The surface covered by this nanobody was a patch of β-strands, with adjoining loops and helices, on the addiction module toxin RelE from Nitrososphaerota. It offered exposed backbone, an aromatic side chain and several charged groups. All structures and binding outcomes here were computed by a model, and none was measured.

Target sequence: MAKRKFRVFASPDVIDVLKTLSNRDPIKLRVDQVIDEMKQDKNLGDYVKKKPWPDKYVKTHEVTNLYRREIGGNHRLIYTIRGRKEDKVYQLLDLLKHKEYDRLFGYTTT

Starting nanobody: EVQLVESGGGLVQPGRSLTLSCAASGFLFKGYLSGWYRQAPGKQRELVAAIIGGALNYADSVKGRFTISRDNAKNSIYLQMNSLRPEDTALYYCAADDVDAPEPYEYWGQGTQVTVSS

The predicted pose of the binder on its target:
Amino acid sequence: MAKRKFRVFASPDVIDVLKTLSNRDPIKLRVDQVIDEMKQDKNLGDYVKKKPWPDKYVKTHEVTNLYRREIGGNHRLIYTIRGRKEDKVYQLLDLLKHKEYDRLFGYTTT
Amino acid sequence: EVQLVESGGGLVQPGRSLTLSCAASGFLFKGYLSGWYRQAPGKQRELVAAIIGGALNYADSVKGRFTISRDNAKNSIYLQMNSLRPEDTALYYCAADDVDAPEPYEYWGQGTQVTVSS
Repeated sequence: MAKRKFRVFASPDVIDVLKTLSNRDPIKLRVDQVIDEMKQDKNLGDYVKKKPWPDKYVKTHEVTNLYRREIGGNHRLIYTIRGRKEDKVYQLLDLLKHKEYDRLFGYTTT
Repeated sequence: EVQLVESGGGLVQPGRSLTLSCAASGFLFKGYLSGWYRQAPGKQRELVAAIIGGALNYADSVKGRFTISRDNAKNSIYLQMNSLRPEDTALYYCAADDVDAPEPYEYWGQGTQVTVSS
């Protein structure tokens, strides 16, 4: 009996972006591939080391960890992981264009 | 002391809508993975929709037709079912799981019947 359970959930923000893309869009296909990796507990994104994290994630989503994964050359998938070692939930929080990511994380302000 | 009580099931015609409700007592839905499962006669129980934090997971067969939501003030989750089809006929269960707890355990309701028929 398999005891491992790795599930992927998506916020409305991620869902809404994916709805605007055709089923053959390279960004949508790449996100689907990353979701398949997560279902096998392959966390290949980068931990977001720079603090503070945007209030959106800390206050609204109450994250205790934050990761990003580059999707193509112009998008970043933002997510967090909850649960136990063999029973994890990957929560997809945002799918942002590079400029949106820089603005949200404050890379263009002091 | 922990209870999940489903309501809102019934007999409806294809193409119509229903809203299922699940009220929790003994714990708060906020922070839990919670959602709706269904079991049709002769079939295995399957996930319909689930929510944790603000993130969602839907079965492919209901995407675009069903919407899960949570109301923290009423300590309830809901399933809005639109464009119902006969294949949606099943016993619908509310369930909750504190995924951050050191030991896994799940709470389940007793179910509410949804029948979609002409």

Numbering runs sequentially along each chain, without an antibody scheme. In the starting model, binder Leu33 in CDR1 and Ala50, Ile52, Ala55 and Asn57 in CDR2 gathered around target Phe9, while binder Leu56 formed a backbone hydrogen bond with target Ala10. CDR3 lay along target Arg82, Gly83 and Arg84. Each mutant was built on, and compared with, the best design so far, called the template. Replacements were carried forward only where stated.

## Mutant 1: G53N and P104L

Binder Gly53 in CDR2 grazed target Gln91, and Pro104 in CDR3 grazed target Arg84. Replacing both was predicted to be severely damaging. The model could not place the mutant reliably, leaving no new contacts to interpret. Glycine and proline both influence loop shape, so either replacement might have disturbed its loop.

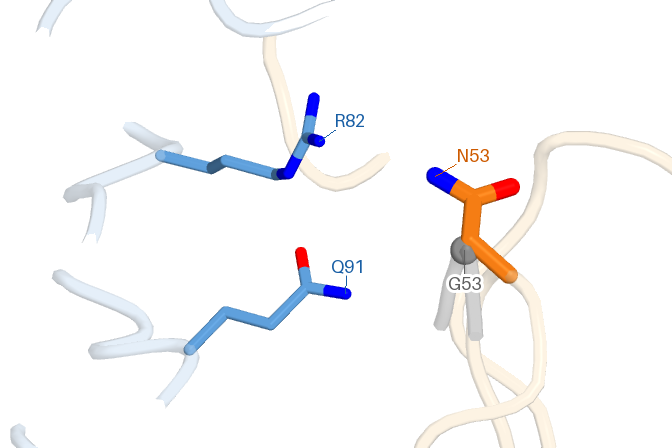
G53N near target Arg82 and Gln91, with the old side chain in gray, the new one in orange and target residues in blue. Each close-up shows one of several predicted models, with close polar atoms joined by dashes; some don't hold up in repeat predictions, and the text doesn't count them.

## Mutant 2: G54L and A55P

In CDR2, Gly54 lightly touched target Ser11, Pro12 and His61, while Ala55 rested against target Phe9, Ala10 and Gln91. This mutant was predicted to bind far worse, and its position on the target was uncertain. Removing a flexible glycine beside a new proline may have distorted the turn, though the two effects were not separated.

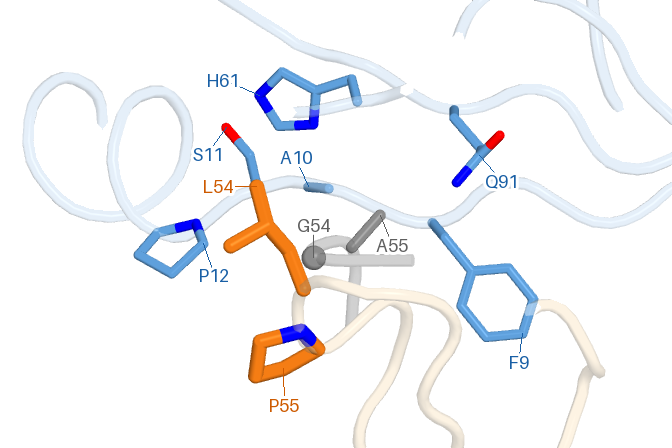
G54L and A55P laid onto the template's pose, near target Phe9, Pro12, His61 and Gln91.

## Mutant 3: I52Q and A55V

Binder Ile52 lay against target Phe9, Arg82 and Gln91, with a backbone hydrogen bond to the last, and Ala55 touched target Phe9, Ala10 and Gln91. By the model, the pair made binding far less likely. No dependable complex emerged. A polar glutamine may have suited the Phe9 ring poorly, but the branched valine could also have contributed.

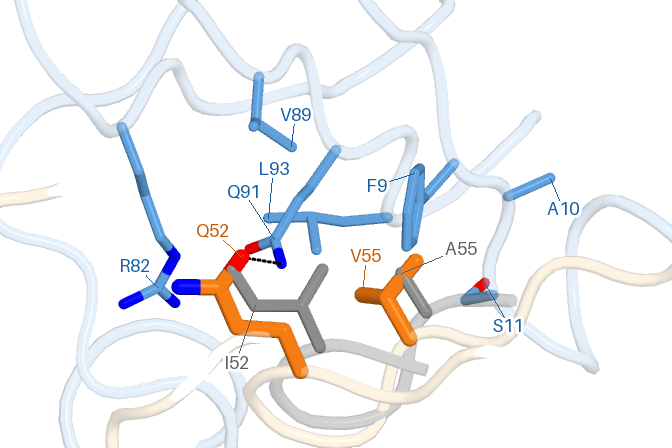
I52Q and A55V beside target Phe9, Ala10, Arg82 and Gln91.

## Mutant 4: A55F

Binder Ala55 offered only a methyl group to target Phe9, Ala10 and Gln91. Phenylalanine was predicted to be advantageous, and this mutant became the template. The ring kept those neighbours and also reached target Ser11, His61, Leu92 and Leu93. Filling this pocket apparently outweighed the loss of binder Gly31's hydrogen bond to target Arg82 and some packing by binder Ile52 and Leu56.

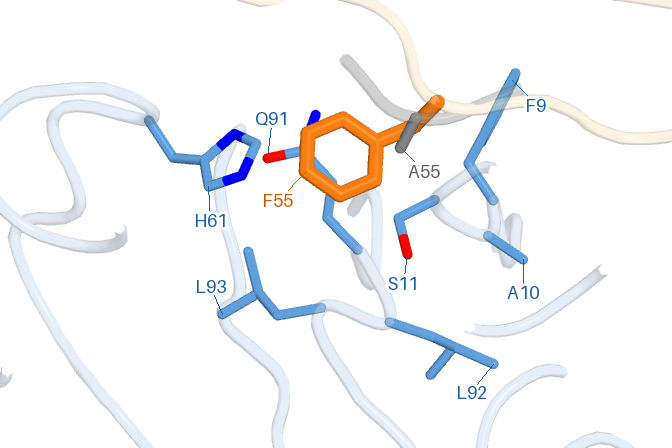
A55F among target Phe9, Ala10, Ser11, His61, Gln91, Leu92 and Leu93.

## Mutant 5: V99I

Val99 in CDR3 held target Arg84 through a backbone hydrogen bond. The replacement was predicted to be neutral and was not kept. Isoleucine preserved the bond and leaned against target Arg82 and Val89, which suggested that extra side-chain contact here added little.

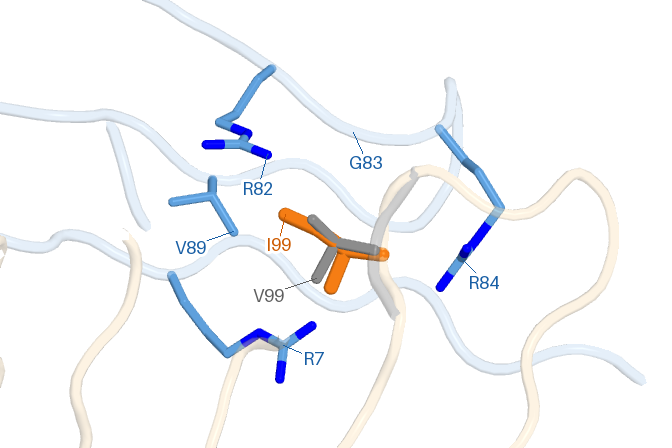
V99I with target Arg82, Arg84 and Val89.

## Mutant 6: F55A and P102Q

Binder Phe55 filled the pocket between target Phe9 and His61, whereas Pro102 in CDR3 only brushed target Arg84. The double mutant was predicted to bind worse. Gln102 remained marginal, and Ala55 lost target Ser11, His61, Leu92 and Leu93. The missing ring was the likelier cause, and polar contacts gained elsewhere, including a salt bridge from binder Lys30 to target Glu62, did not appear to compensate.

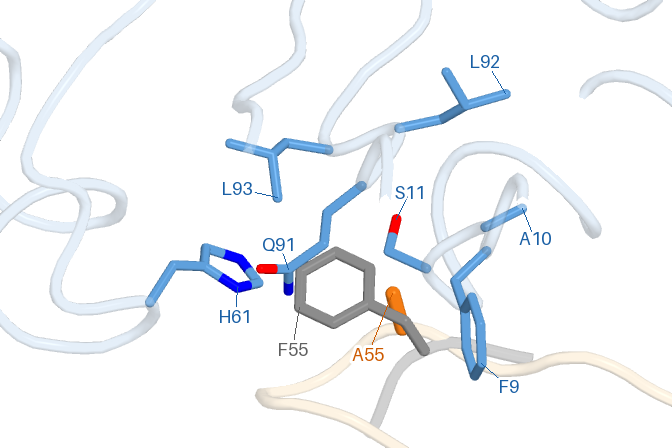
F55A with target Phe9, His61, Leu92 and Leu93.

## Mutant 7: F55V and D97R

This mutant replaced the pocket-filling Phe55 together with CDR3 Asp97, which sat near the like charge of target Asp87. The combination was predicted to be deleterious. Arg97 formed a salt bridge with Asp87 but pressed against positively charged target Lys5, while Val55 fell short of target His61, Leu92 and Leu93. Binder Val99 also lost its hydrogen bond to target Arg84. Either replacement could have carried the cost.

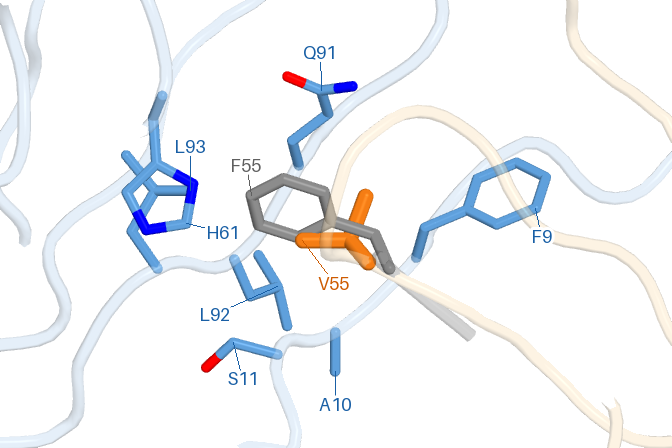
F55V with target Phe9, Ser11, His61 and Gln91.

## Mutant 8: F55Y

Here a hydroxyl was added to binder Phe55, whose neighbours included target Phe9, His61 and Leu93. The change was predicted to be strongly damaging. Tyrosine kept all the ring's contacts and even hydrogen-bonded to His61, so the contacts did not explain the result. Perhaps the pocket had too little room for the hydroxyl, or burying it cost more than the bond repaid.

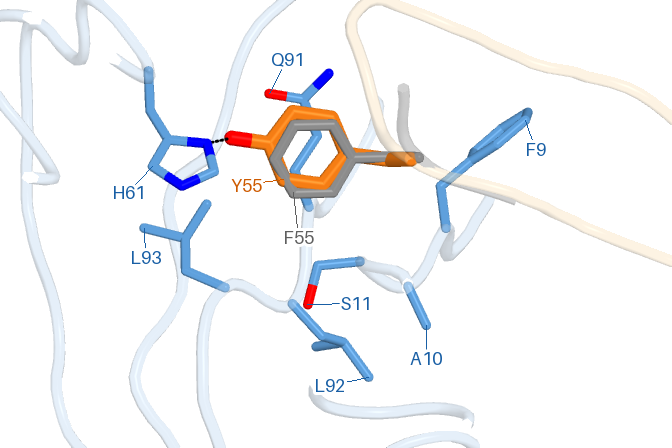
F55Y among target Phe9, His61, Gln91 and Leu93.

## Mutant 9: E106L

Glu106 in CDR3 made only glancing contact with target Met1. With leucine there, the nanobody was less likely to bind, by the model. Leu106 found no consistent partner, although binder Leu47 and Ala50 gained contact with target Phe6. These contacts gave no clear reason, but the lost negative charge may have complemented the target's basic N-terminal stretch.

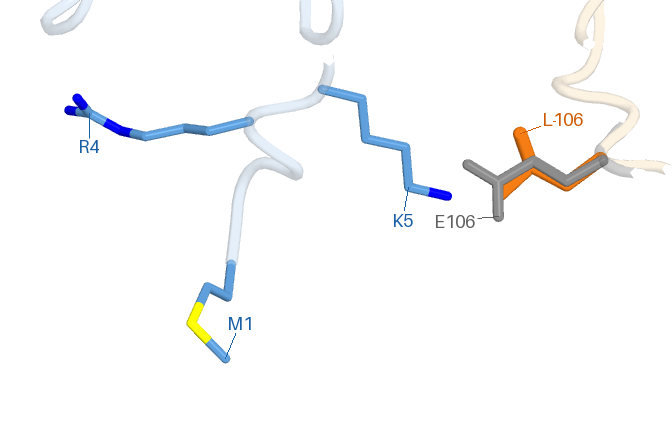
E106L with target Met1, Arg4 and Lys5.

## Mutant 10: N57W

Asn57 in CDR2 hydrogen-bonded to the backbone of target Val8 and touched target Phe9. The tryptophan mutant was predicted to bind worse. It retained the Phe9 contact without the hydrogen bond, suggesting that a small amide suited this exposed strand better than a bulky ring.

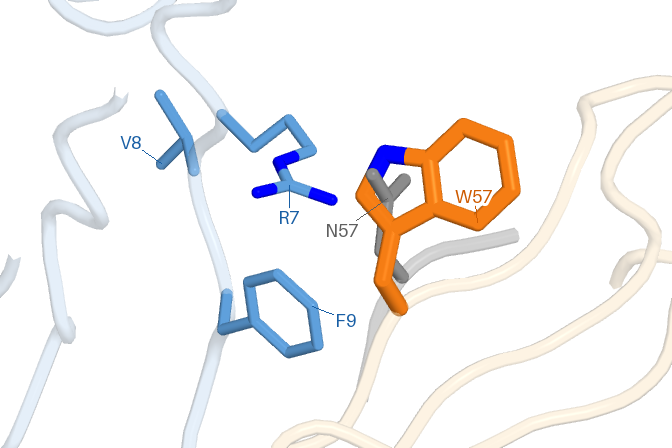
N57W beside target Arg7, Val8 and Phe9.

## Mutant 11: G31Q and I51V

Gly31 in CDR1 lay just within reach of target Arg82, and Ile51 in CDR2 scarcely met target Phe9. Together the replacements were predicted to be beneficial, and both entered the template. Gln31 had no lasting target contact and Val51 stayed peripheral, so the interface offered no explanation. An effect on loop shape was possible, but neither replacement could be credited alone.

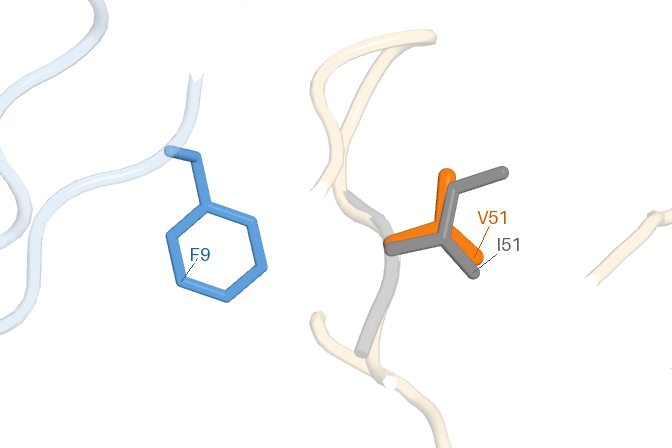
I51V near target Phe9.

## Mutant 12: F55V

Binder Phe55, still spanning the pocket from target Phe9 to His61, was now the only residue replaced. Valine was predicted to be highly deleterious. The model found no convincing arrangement for the complex, consistent with the ring acting as an anchor for CDR2.

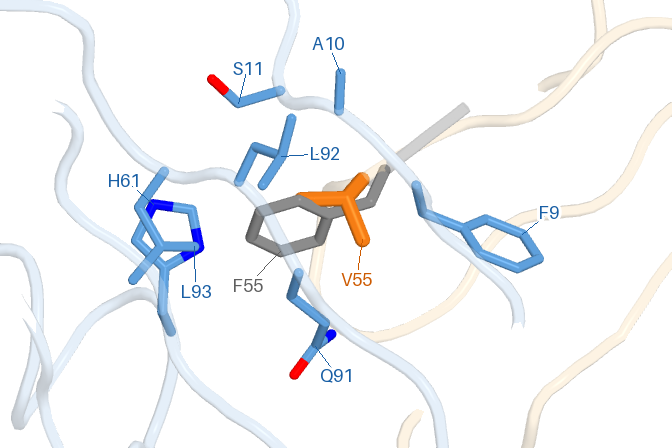
F55V shown with target Phe9, His61, Leu92 and Leu93.

## Mutant 13: N57D

In this template, binder Asn57 rested against target Phe9. Aspartate made binding far less likely, by the model. The Phe9 contact persisted, so lost packing was not the explanation. Aspartate has nearly the same shape but is charged and lacks the amide's hydrogen-bond donor, probably a poor match for an aromatic ring and nearby backbone carbonyls.

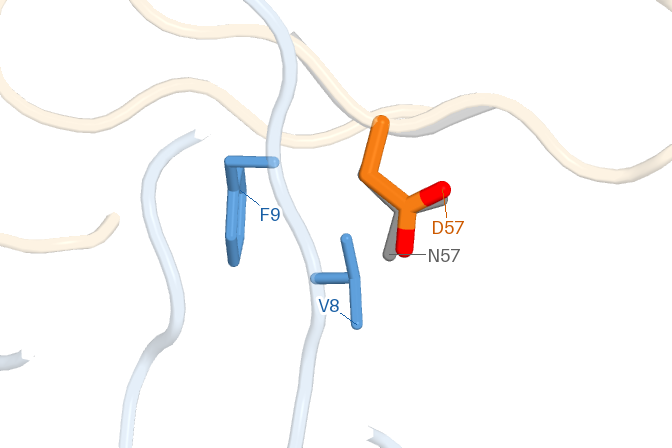
N57D beside target Val8 and Phe9.

## Mutant 14: I52V

Binder Ile52 touched both target Phe9 and Arg82. Shortening it was predicted to be tolerated, with no clear gain, and the template kept isoleucine. Val52 met only Phe9, implying that the reach to Arg82 mattered little.

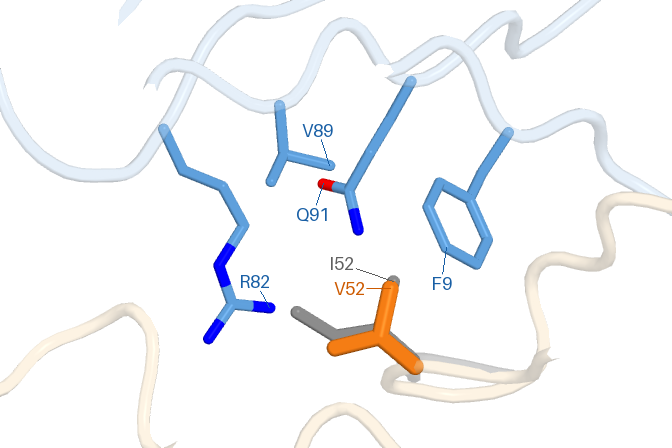
I52V with target Phe9, Arg82, Val89 and Gln91.

## Mutant 15: F55A

Alanine alone replaced binder Phe55, whose contacts extended to target His61, Leu92 and Leu93. The mutant was predicted to bind far worse. Ala55 reached only target Phe9, Ala10 and Gln91. New backbone hydrogen bonds, from binder Ile52 to target Gln91 and binder Gly53 to target His61, seemed a poor substitute for a filled pocket.

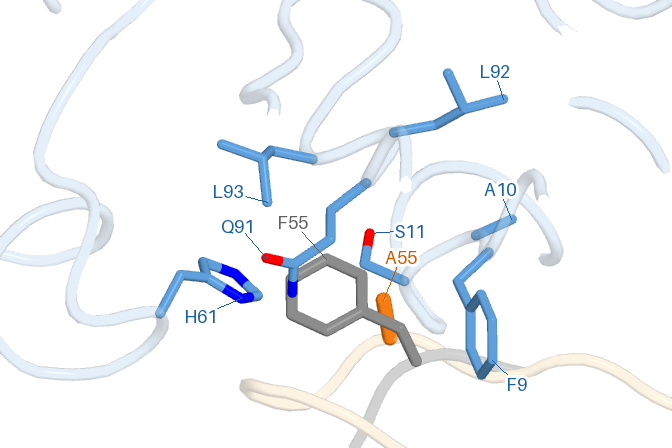
F55A among target Phe9, Ala10, His61 and Gln91.

## Mutant 16: D97E

Binder Asp97 now formed salt bridges with target Arg7 and Arg84 while remaining close to target Asp87. Glutamate was predicted to be advantageous and joined the template. Its partners were unchanged, so no new contact accounted for the gain. The extra methylene may have let the carboxylate sit more favorably between the arginines.

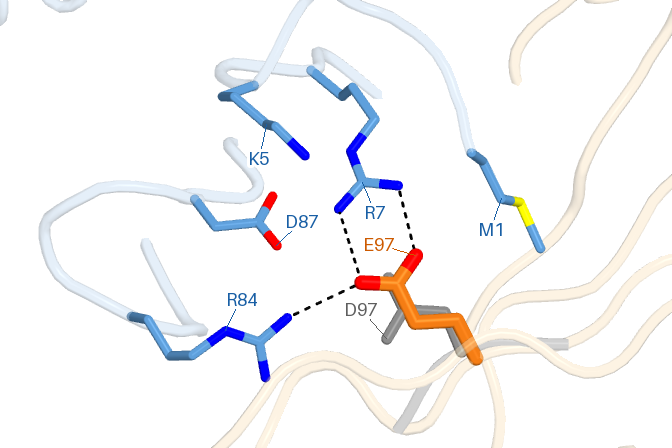
D97E near target Arg7, Arg84 and Asp87.

## Mutant 17: F55V

On the template carrying Glu97, binder Phe55 occupied the same pocket beside target Phe9. Exchanging it for valine was predicted to be very damaging. Val55 lost target His61, Leu92 and Leu93, and binder Asn57 lost its hydrogen bond to target Val8. The CDR3 change had apparently not relieved the dependence on the ring.

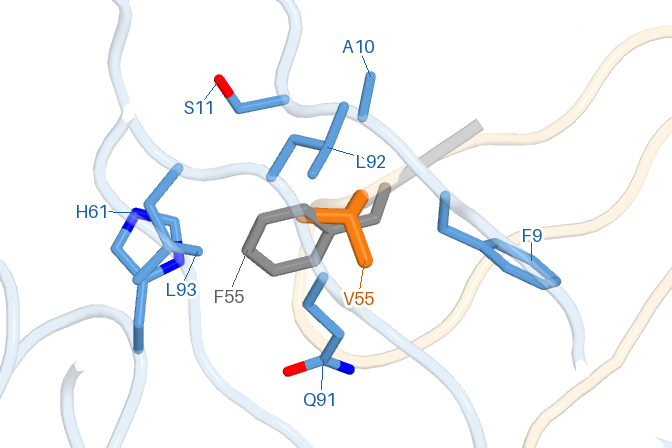
F55V beside target Phe9, His61, Gln91 and Leu92.

## Mutant 18: A50G

The methyl group of binder Ala50 sat against target Phe9. Its removal was predicted to be neutral, and alanine stayed in the template. Glycine only skimmed the ring, so this small contact probably contributed little while other binder residues surrounded Phe9.

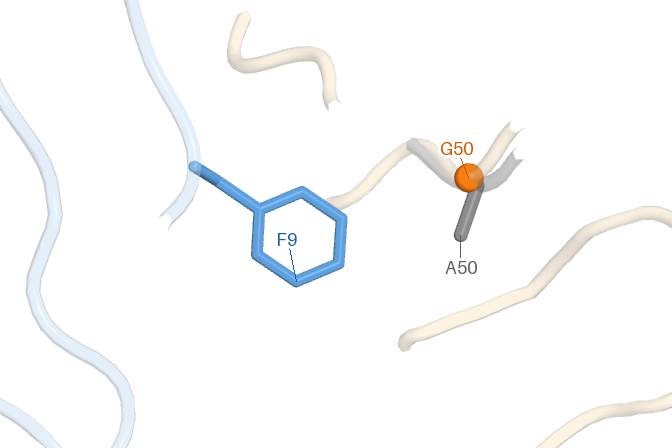
A50G next to target Phe9.

## Mutant 19: I52F and V99E

Binder Ile52 contacted target Phe9 and Arg82, while binder Val99 lay against target Arg82 and Val89 and bonded through its backbone to Arg84. The pair was predicted to be severely deleterious. Phe52 additionally reached target Val89 and Gln91, but Glu99 kept only the backbone bond. Binder Asp98 and Pro104 lost their contacts with Arg84, and binder Asp100 lost its salt bridge to Arg82. The larger ring may have crowded CDR3, or the new charge may have unsettled that already acidic loop.

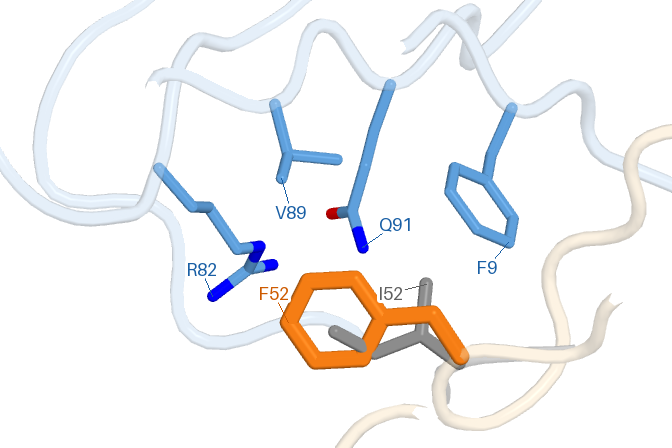
I52F among target Phe9, Arg82, Val89 and Gln91.

## The final design

The best design was mutant 16, which carried G31Q, I51V, A55F and D97E and was predicted to bind far better than the starting nanobody.

Final sequence: EVQLVESGGGLVQPGRSLTLSCAASGFLFKQYLSGWYRQAPGKQRELVAAVIGGFLNYADSVKGRFTISRDNAKNSIYLQMNSLRPEDTALYYCAAEDVDAPEPYEYWGQGTQVTVSS

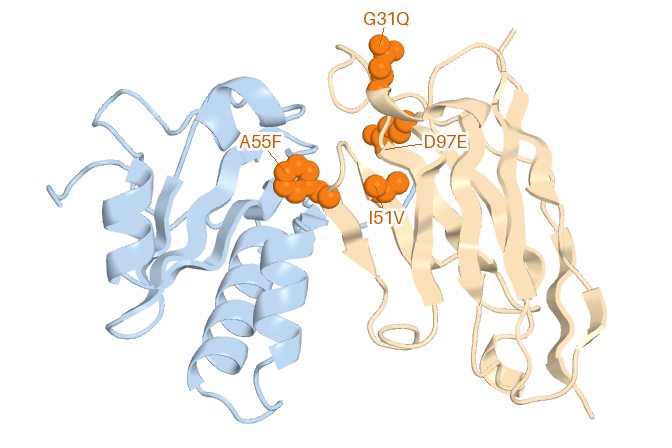
The whole final complex, with the target in pale blue, the binder in pale orange and side chains that differ from the start as orange spheres.

Above all, the predictions favored phenylalanine at binder position 55, in the pocket lined by target Phe9, Ala10, Ser11, His61 and Gln91 to Leu93. Around target Phe9, they favored asparagine at binder position 57, able to bond to the target Val8 backbone, and accepted isoleucine or valine at 52 and alanine or glycine at 50. Binder Leu33 and Leu56 completed this patch but were never varied, and Gln31 and Val51 were supported only as a pair.

In CDR3, the model preferred glutamate at 97, between target Arg7 and Arg84, and accepted valine or isoleucine at 99. The favored design also kept the loop's backbone hydrogen bonds to Arg84 and the salt bridge from binder Asp100 to target Arg82. The predictions argued against shrinking Phe55 or adding a hydroxyl to it, placing tryptophan or aspartate at 57, and exchanging Glu106 for leucine. With less certainty, because these came in pairs, they also discouraged replacing the glycines at 53 and 54 or Pro104, and placing glutamine or phenylalanine at 52, arginine at 97 or glutamate at 99.